# Editing an antibody against 14-3-3 epsilon

The target was tyrosine 3-monooxygenase/tryptophan 5-monooxygenase activation protein, epsilon polypeptide (14-3-3 epsilon).

Target sequence: MDDREDLVYQAKLAEQAERYDEMVESMKKVAGMDVELTVEERNLLSVAYKNVIGARRASWRIISSIEQKEENKGGEDKLKMIREYRQMVETELKLICCDILDVLDKHLIPAANTGWQKQLLMTQLQNWTR

Starting antibody Fv, numbered sequentially along its heavy (H:) and light (L:) chains: VH: QVQLQQSGPRLVRPSQTLSLTCAISGDSISRFSAAWSWIRQSPSRGLEWLGRTHPFNPGGNKYAVSVESRITVNPDTSRNQFTLQLNSVTPEDTALYYCARDPGRPSIGFGFDYWGQGTLVTVSS VL: QSALTQPASVSGSPGQSITISCTGTSSDLSRHRPVHWYQQHPDKAPKVLLYENSKRASGVSSRFSGSKSGNTASLTISGLQAEDQADYHCQSVAGLFRTVFGGGTKLTVL

This is the structural model for those sequences.
């Protein structure tokens, strides 16, 4: 049984099922093997994190629009709930960014074989976390 | 004032299911930002987070790897409470069990500002 | 084993300062992860002291301060008082949305 190949296949299944948290977990296990990722594996990890962050960014934009509209109406009770929901999304974004930085620091950069690959990884992950 | 009041049995036999309830006052389990966790404490393991429910954000629902095959944390919005179910218990599950609130603020994300009083559960035949 | 390492015990005299460390392995506590601190008196539930490494919770004395450098977080208590005698726990977030605690530190005020 090839655990690395199975994990990559699990990530592809999770992508098709739109279960991006599971996709991240599978590809983090691959990164944790501390062997430089192939192009395919790096792209899968990138897609997984982009979707996990993207969902929260989309939620943040929607709730921020609802907040602005409700501020114009002056509904204080609803505003409290809206702001609490936005804060929850911001918390999740912060913690996902922590997770990305951990994977980069602990596994991806140490396993990269060249300085150019290290620099490319940093640029891609910085674009994800901006 | 937010208060978390725990209830449930203090003695459970091996292989049975441990069930605990945490009733919430001064806050609503339906508040969008909050997550609700169970944490246990033993002399050998210290504090151990077991899992959480996040009723309005299932992406925040998680269980600790050590118990994920046996644990369920469920909200009960009609009673403003949440429950722990831990299946197939062994004496190693003997601990002081706490419920706790994560208020959902970016500054204390997945930290715990209010805790229940604790329930000592013994697993023994 | 706890993923976050704290000393089992520390002690100090009234008026002194003490520091409690919380060190993670590179897999569990990184320089990027926030650390929260809890105080627990005997037979009581924990109470949050510090969040995000250094921010004090509401009502917490400025005698409690925190810092984090690399994989090590520190809780410092200045002007030690008898009521500070308690257990202290550090906590962080591991992976996607999982929580880990330190083993706890018993502080004795002599």
């Amino acid at each position: 049984m090839d655990d690395r190949e199975d994990l990559v296949y699990q990530a592809k299944l999770a992508e098709q099922a739109e279960r991006y948290d599971e996709m991240v977990e599978s590809m983090k296990k691959v990164a944790g093997m501390d062997v430089e990722l192939t192009v395919e594996e790096r792209n899968l990890l990138s897609v997984a994190y982009k979707n996990v962050i993207g969902a929260r960014r989309a939620s943040w934009r929607i709730i921020s629009s609802i907040e602005q509209k409700e501020e114009n109406k002056g509904g204080e009770d609803k505003l409290k709930m809206i702001r609490e929901y936005r804060q929850m999304v911001e918390t999740e974004l912060k913690l996902i960014c922590c997770d990305i930085l951990d994977v980069l620091d602990k596994h991806l950069i140490p396993a990269a074989n060249t300085g150019w690959q290290k620099q490319l990884l940093m640029t891609q992950l910085q674009n994800w976390t901006r | 004032q937010v208060q978390l009041q725990q209830s449930g049995p203090r003695l459970v036999r091996p292989s049975q299911t441990l069930s605990l309830t945490c009733a919430i006052s001064g806050d609503s389990i339906s508040r969008f930002s909050a997550a609700w966790s169970w944490i246990r404490q033993s002399p050998s393991r210290g504090l151990e987070w077991l899992g959480r429910t996040h009723p309005f954000n299932p992406g925040g629902n998680k269980y600790a790897v050590s118990v994920e095959s046996r644990i369920t944390v469920n909200p009960d919005t009609s009673r403003n409470q949440f429950t722990l179910q831990l299946n197939s218990v062994t004496p190693e599950d003997t601990a002081l069990y706490y419920c706790a609130r994560d208020p959902g603020r970016p500054s204390i994300g997945f930290g715990f500002d209010y805790w229940g009083q604790g329930t000592l559960v013994t697993v023994s035949s | 084993q706890s993923a976050l390492t704290q000393p089992a015990s520390v002690s100090g005299s009234p008026g002194q300062s003490i520091t409690i460390s919380c060190t993670g392995t590179s897999s569990d506590l990184s320089r990027h992860r926030p650390v929260h601190w809890y105080q627990q008196h005997p037979d009581k539930a924990p109470k949050v002291l510090l969040y995000e490494n250094s921010k004090r919770a509401s009502g917490v004395s400025s005698r409690f301060s925190g810092s984090k450098s690399g994989n090590t977080a520190s809780l410092t208590i200045s002007g030690l008082q008898a009521e500070d005698q308690a257990d202290y726990h550090c906590q962080s977030v591991a992976g996607l949305f999982r929580t880990v605690f330190g083993g706890g530190t018993k502080l004795t005020v002599l």

All structures and outcomes here are computed predictions, untested by experiment.

## The heavy-chain loops

The first candidate, H:R105E, reversed the charge of a CDR-H3 arginine that only grazed the target's Thr91. It ranked level with the starting design, which remained the reference, the best design so far. The glutamate made equally faint contact, suggesting that charge mattered little there, although H:Arg31 lost its salt bridge to target Glu84.

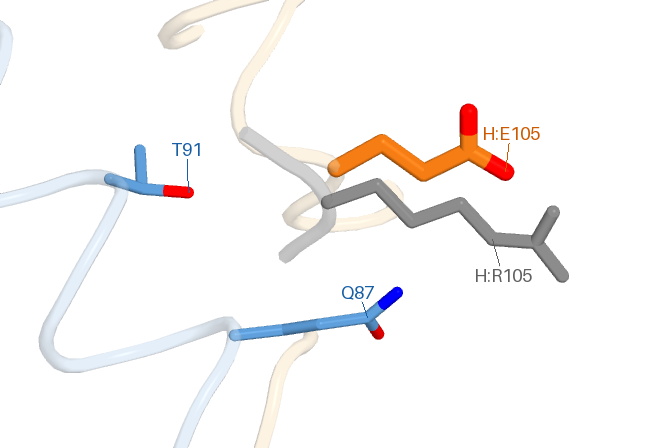
H:R105E near target Gln87 and Thr91, with the old side chain gray, the new one orange and target residues blue. Throughout, dashed lines are the polar contacts of just the one model drawn; the text follows the consensus of the predictions, so the two can differ.

In CDR-H1, H:S33H replaced a serine resting against the target's Glu84. Predicted binding hardly changed, and the serine stayed. Histidine added a hydrogen bond to Glu84 and reached target Met88, but the extra contacts brought no evident benefit.

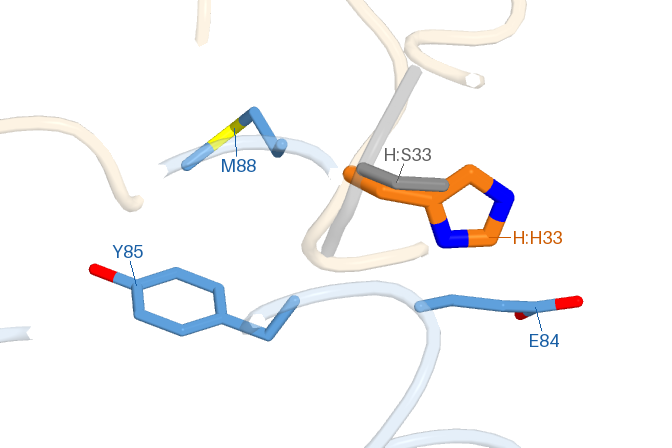
H:S33H beside target Glu84, Tyr85 and Met88.

## Around target Leu95 and Asp105

H:F110V + L:L96V shrank a phenylalanine touching the target's Leu95 and a leucine touching its Val24, Ile96 and Asp99. The candidate ranked lower and was dropped. It could not be placed reliably on the target, leaving its contacts unknown. Valine may have been too short to cover this largely nonpolar patch, but either edit could have been responsible.

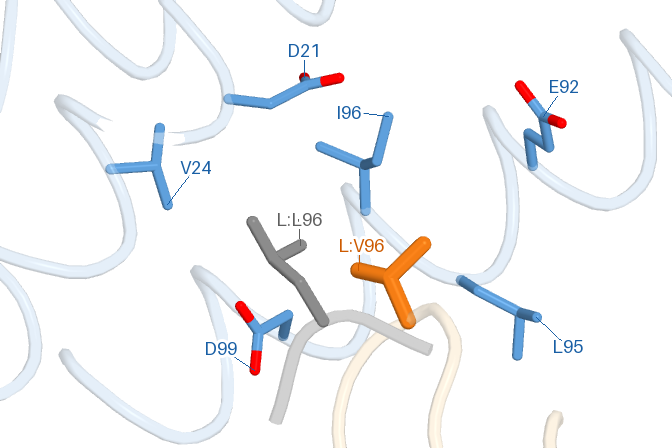
L:L96V with target Asp21, Val24, Glu92, Leu95, Ile96 and Asp99.

Next, L:R31H + L:F97K changed an arginine paired with target Asp105 and a phenylalanine lying against target Arg56, Glu92, Leu95 and Ile96. This was predicted to weaken binding, so the reference stood. Again, no trustworthy pose emerged. A mostly neutral histidine could have forfeited the salt bridge, or lysine could have been costly to bury among nonpolar side chains.

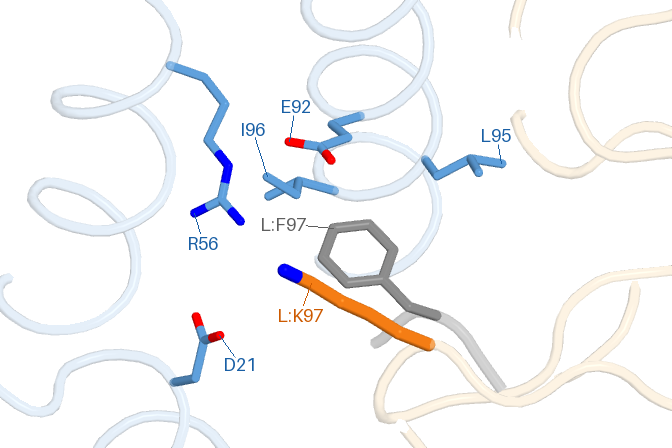
L:F97K, laid onto the reference pose, with target Asp21, Arg56, Glu92, Leu95 and Ile96.

H:G104F + L:H32R altered a glycine that brushed target Gln87, Met88 and Thr91, and a histidine that touched target Leu101 and hydrogen-bonded to Asp105. The modelled interaction was about as strong as before, and neither edit was kept. Phenylalanine settled against Met88 and Thr91, while arginine retained Leu101 and formed salt bridges to target Asp102 and Asp105. These plausible contacts did not explain the flat result.

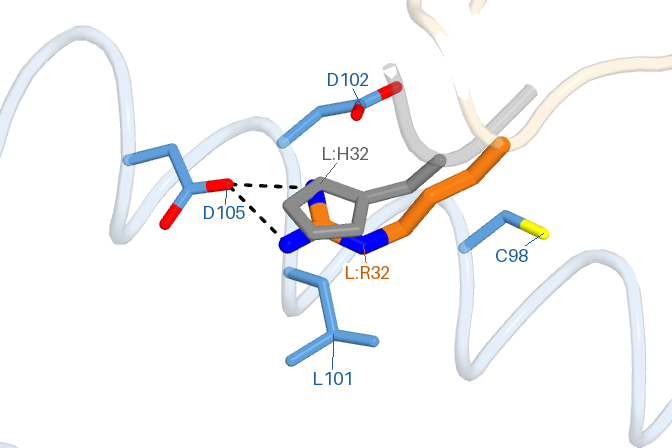
L:H32R among target Cys98, Leu101, Asp102 and Asp105.

## CDR-H3 along target Thr91

H:G104M + H:G109A replaced that same glycine and another that barely reached the target's Thr91. The modelled interface improved, making this the new reference. H:Met104 leaned on target Met88 and hydrogen-bonded through its backbone to Thr91, while H:Ala109 met target Leu95. Elsewhere, H:Pro106 reached target Glu90 and L:Phe97 lost Leu95. Added nonpolar contact or a less flexible loop may have helped, though neither edit was tested alone.

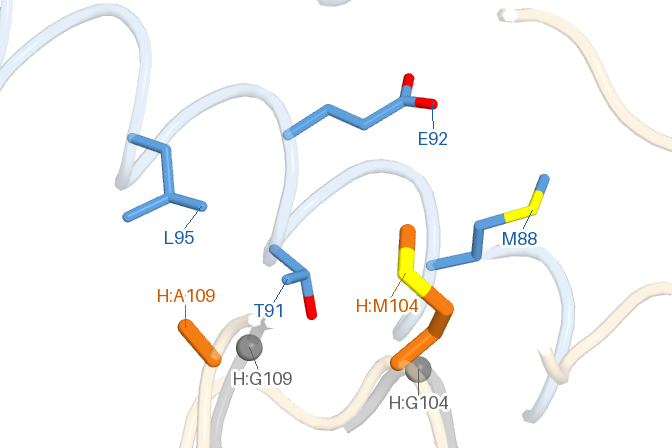
H:G104M + H:G109A with target Met88, Thr91, Glu92 and Leu95.

H:M104L + H:A109P then exchanged those new neighbours of target Met88 and Leu95. The ranking held steady, so methionine and alanine remained. Leucine and proline preserved the contacts, including the backbone hydrogen bond, suggesting that these sites accept more than one nonpolar shape.

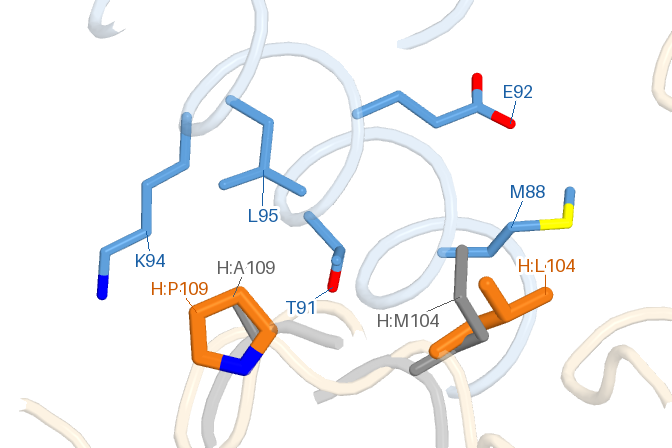
H:M104L + H:A109P with target Met88, Thr91, Glu92, Lys94 and Leu95.

## The target helix from Glu84 to Glu92

In CDR-H2, H:G60L added a side chain where glycine had made no consistent target contact. The edit was predicted to strengthen binding and joined the reference. Leucine lay against the target's Met88 and Glu92, probably covering exposed surface on the methionine and the glutamate's carbon stem. Contacts shifted elsewhere too, with L:Phe97 regaining target Leu95 as L:Pro34 lost it.

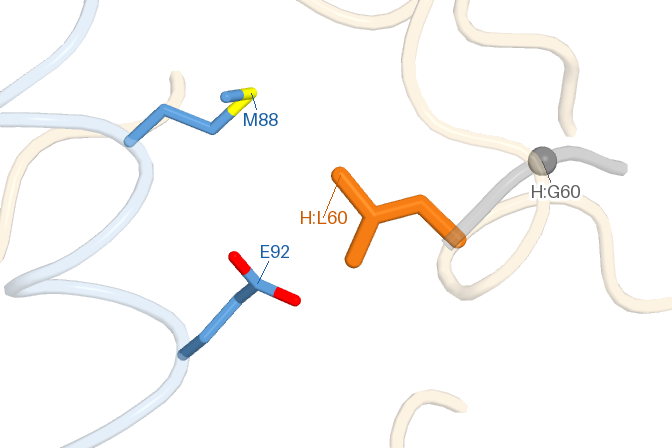
H:G60L beside target Met88 and Glu92, with the old binder laid onto the new pose.

H:L60F + H:R105S changed that leucine along with H:Arg105, which by now touched target Gln87 and made a backbone hydrogen bond to Thr91. The modelled interface deteriorated sharply, and both edits were discarded. Phenylalanine still reached target Met88 and Glu92, but H:His54 and H:Asn57 lost Met88, and serine only skimmed Gln87 and Thr91. The ring may have crowded its neighbours, or serine may have loosened CDR-H3.

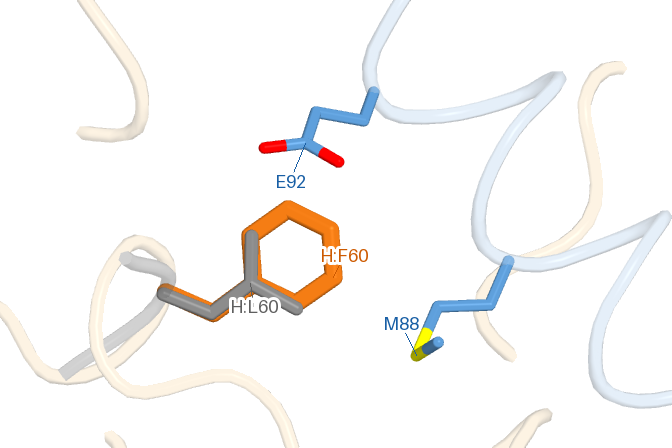
H:L60F beside target Met88 and Glu92.

H:R31S removed an arginine that lay along target Glu84 and formed a salt bridge with it. The candidate ranked about the same and was not adopted. Serine hydrogen-bonded to Glu84 instead, so the charge pair appeared dispensable.

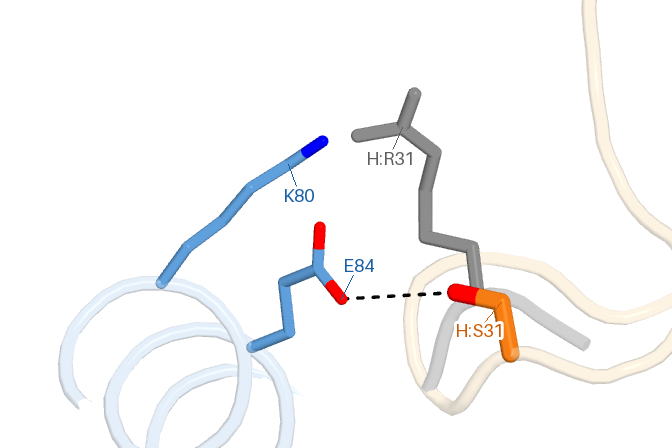
H:R31S near target Lys80 and Glu84.

H:L60G + H:M104K took away the leucine beside target Met88 and Glu92 and replaced the methionine contacting Met88 and Thr91. The modelled interaction got weaker, leaving the reference unchanged. Lysine kept Met88 and the backbone bond to Thr91 and added a salt bridge to Glu92. Glycine, however, made no lasting contact, and H:Asn57 lost its hold on Met88 and Glu92. The new charge pair apparently could not offset the losses.

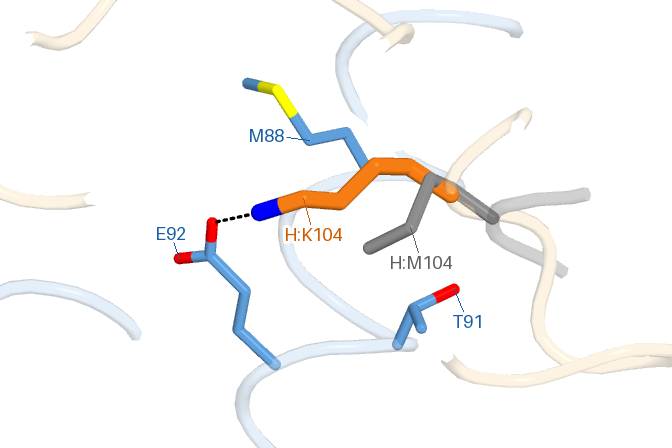
H:M104K with target Met88, Thr91 and Glu92.

## CDR-L1 and the acidic patch

L:R31K swapped the arginine bridging to target Asp105 for another basic residue. Predicted binding was essentially unchanged, and arginine was retained. Lysine formed the same salt bridge, suggesting that either positive side chain served.

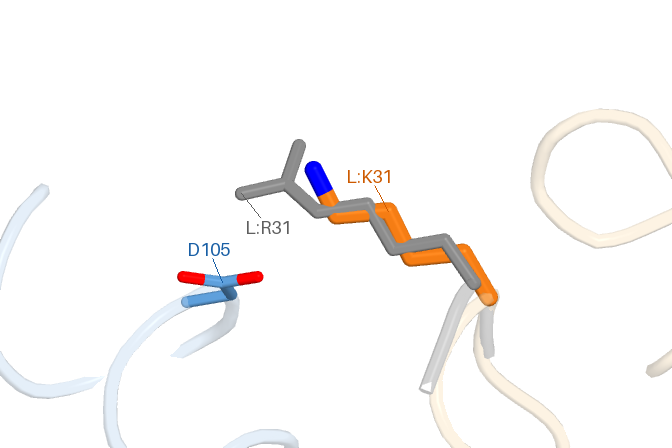
L:R31K facing target Asp105.

H:L60A + L:H32N shortened the leucine on target Met88 and Glu92 and replaced the histidine engaging target Leu101 and Asp105. This candidate ranked far lower and was set aside. Asparagine kept Leu101 and hydrogen-bonded to target Asp102 and Asp105, whereas alanine had no stable contact. Losing the leucine was a likely contributor, but a cost from replacing histidine could not be excluded.

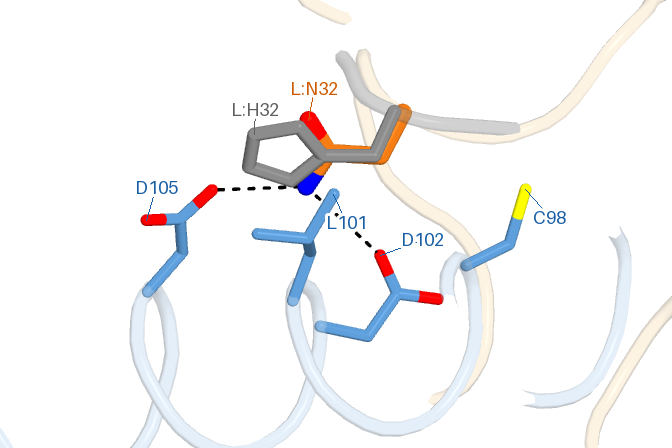
L:H32N among target Cys98, Leu101, Asp102 and Asp105.

## CDR-H3 beside target Gln87

H:P103V + H:R105E changed a proline with no regular target contact and the arginine contacting target Gln87 and Thr91. The modelled interaction got stronger, and the candidate became the reference. Valine also stayed off the target, and glutamate kept the arginine's contacts. H:Pro106 gained Gln87 and H:Ala109 gained target Lys94, while H:Leu60 lost target Glu92 and H:Met104 kept only its backbone bond to Thr91.

The loop may have settled differently without proline. H:R105E alone had made no difference earlier, but in another background, so the credit could not be assigned.

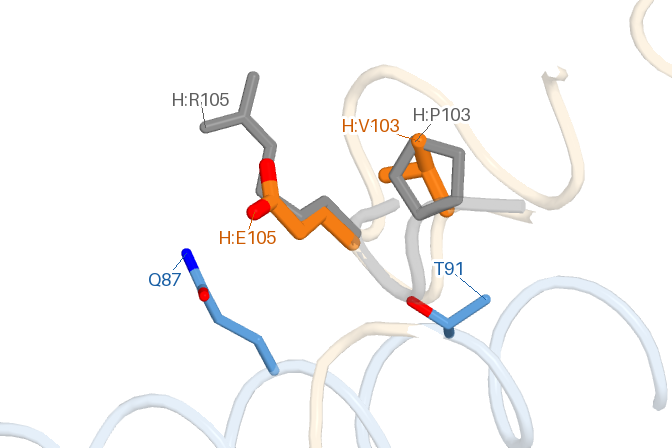
H:P103V + H:R105E near target Gln87 and Thr91.

## The whole interface

The best design carried H:G60L + H:P103V + H:G104M + H:R105E + H:G109A. It ranked far higher than the start, and its interface was predicted with moderate confidence.

Final sequence: VH: QVQLQQSGPRLVRPSQTLSLTCAISGDSISRFSAAWSWIRQSPSRGLEWLGRTHPFNPGLNKYAVSVESRITVNPDTSRNQFTLQLNSVTPEDTALYYCARDVMEPSIAFGFDYWGQGTLVTVSS VL: QSALTQPASVSGSPGQSITISCTGTSSDLSRHRPVHWYQQHPDKAPKVLLYENSKRASGVSSRFSGSKSGNTASLTISGLQAEDQADYHCQSVAGLFRTVFGGGTKLTVL

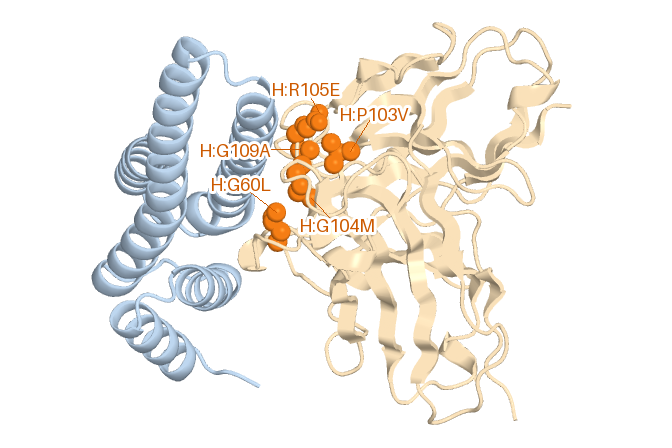
The final complex, with the target pale blue, the binder pale orange and side chains that differ from the start as orange spheres.

The predictions favored nonpolar cover along the target helix from Met88 to Leu95. The clearest preference was for H:Leu60, supported by methionine or leucine at H:104 and alanine or proline at H:109. They also favored H:Val103 together with H:Glu105, in a loop whose backbone hydrogen-bonded to target Thr91.

On the light chain, the modelled interface paired the target's Asp99, Asp102 and Asp105 with basic or hydrogen-bonding residues: arginine or lysine at L:31, L:His32 and the unedited L:Arg33.

The warnings all came from paired edits and so are less certain. They argued for keeping the large hydrophobic H:Phe110, L:Leu96 and L:Phe97 around target Leu95 and Ile96, and for avoiding glycine, alanine or phenylalanine at H:60. Extra salt bridges and hydrogen bonds did not reliably bring stronger predicted binding.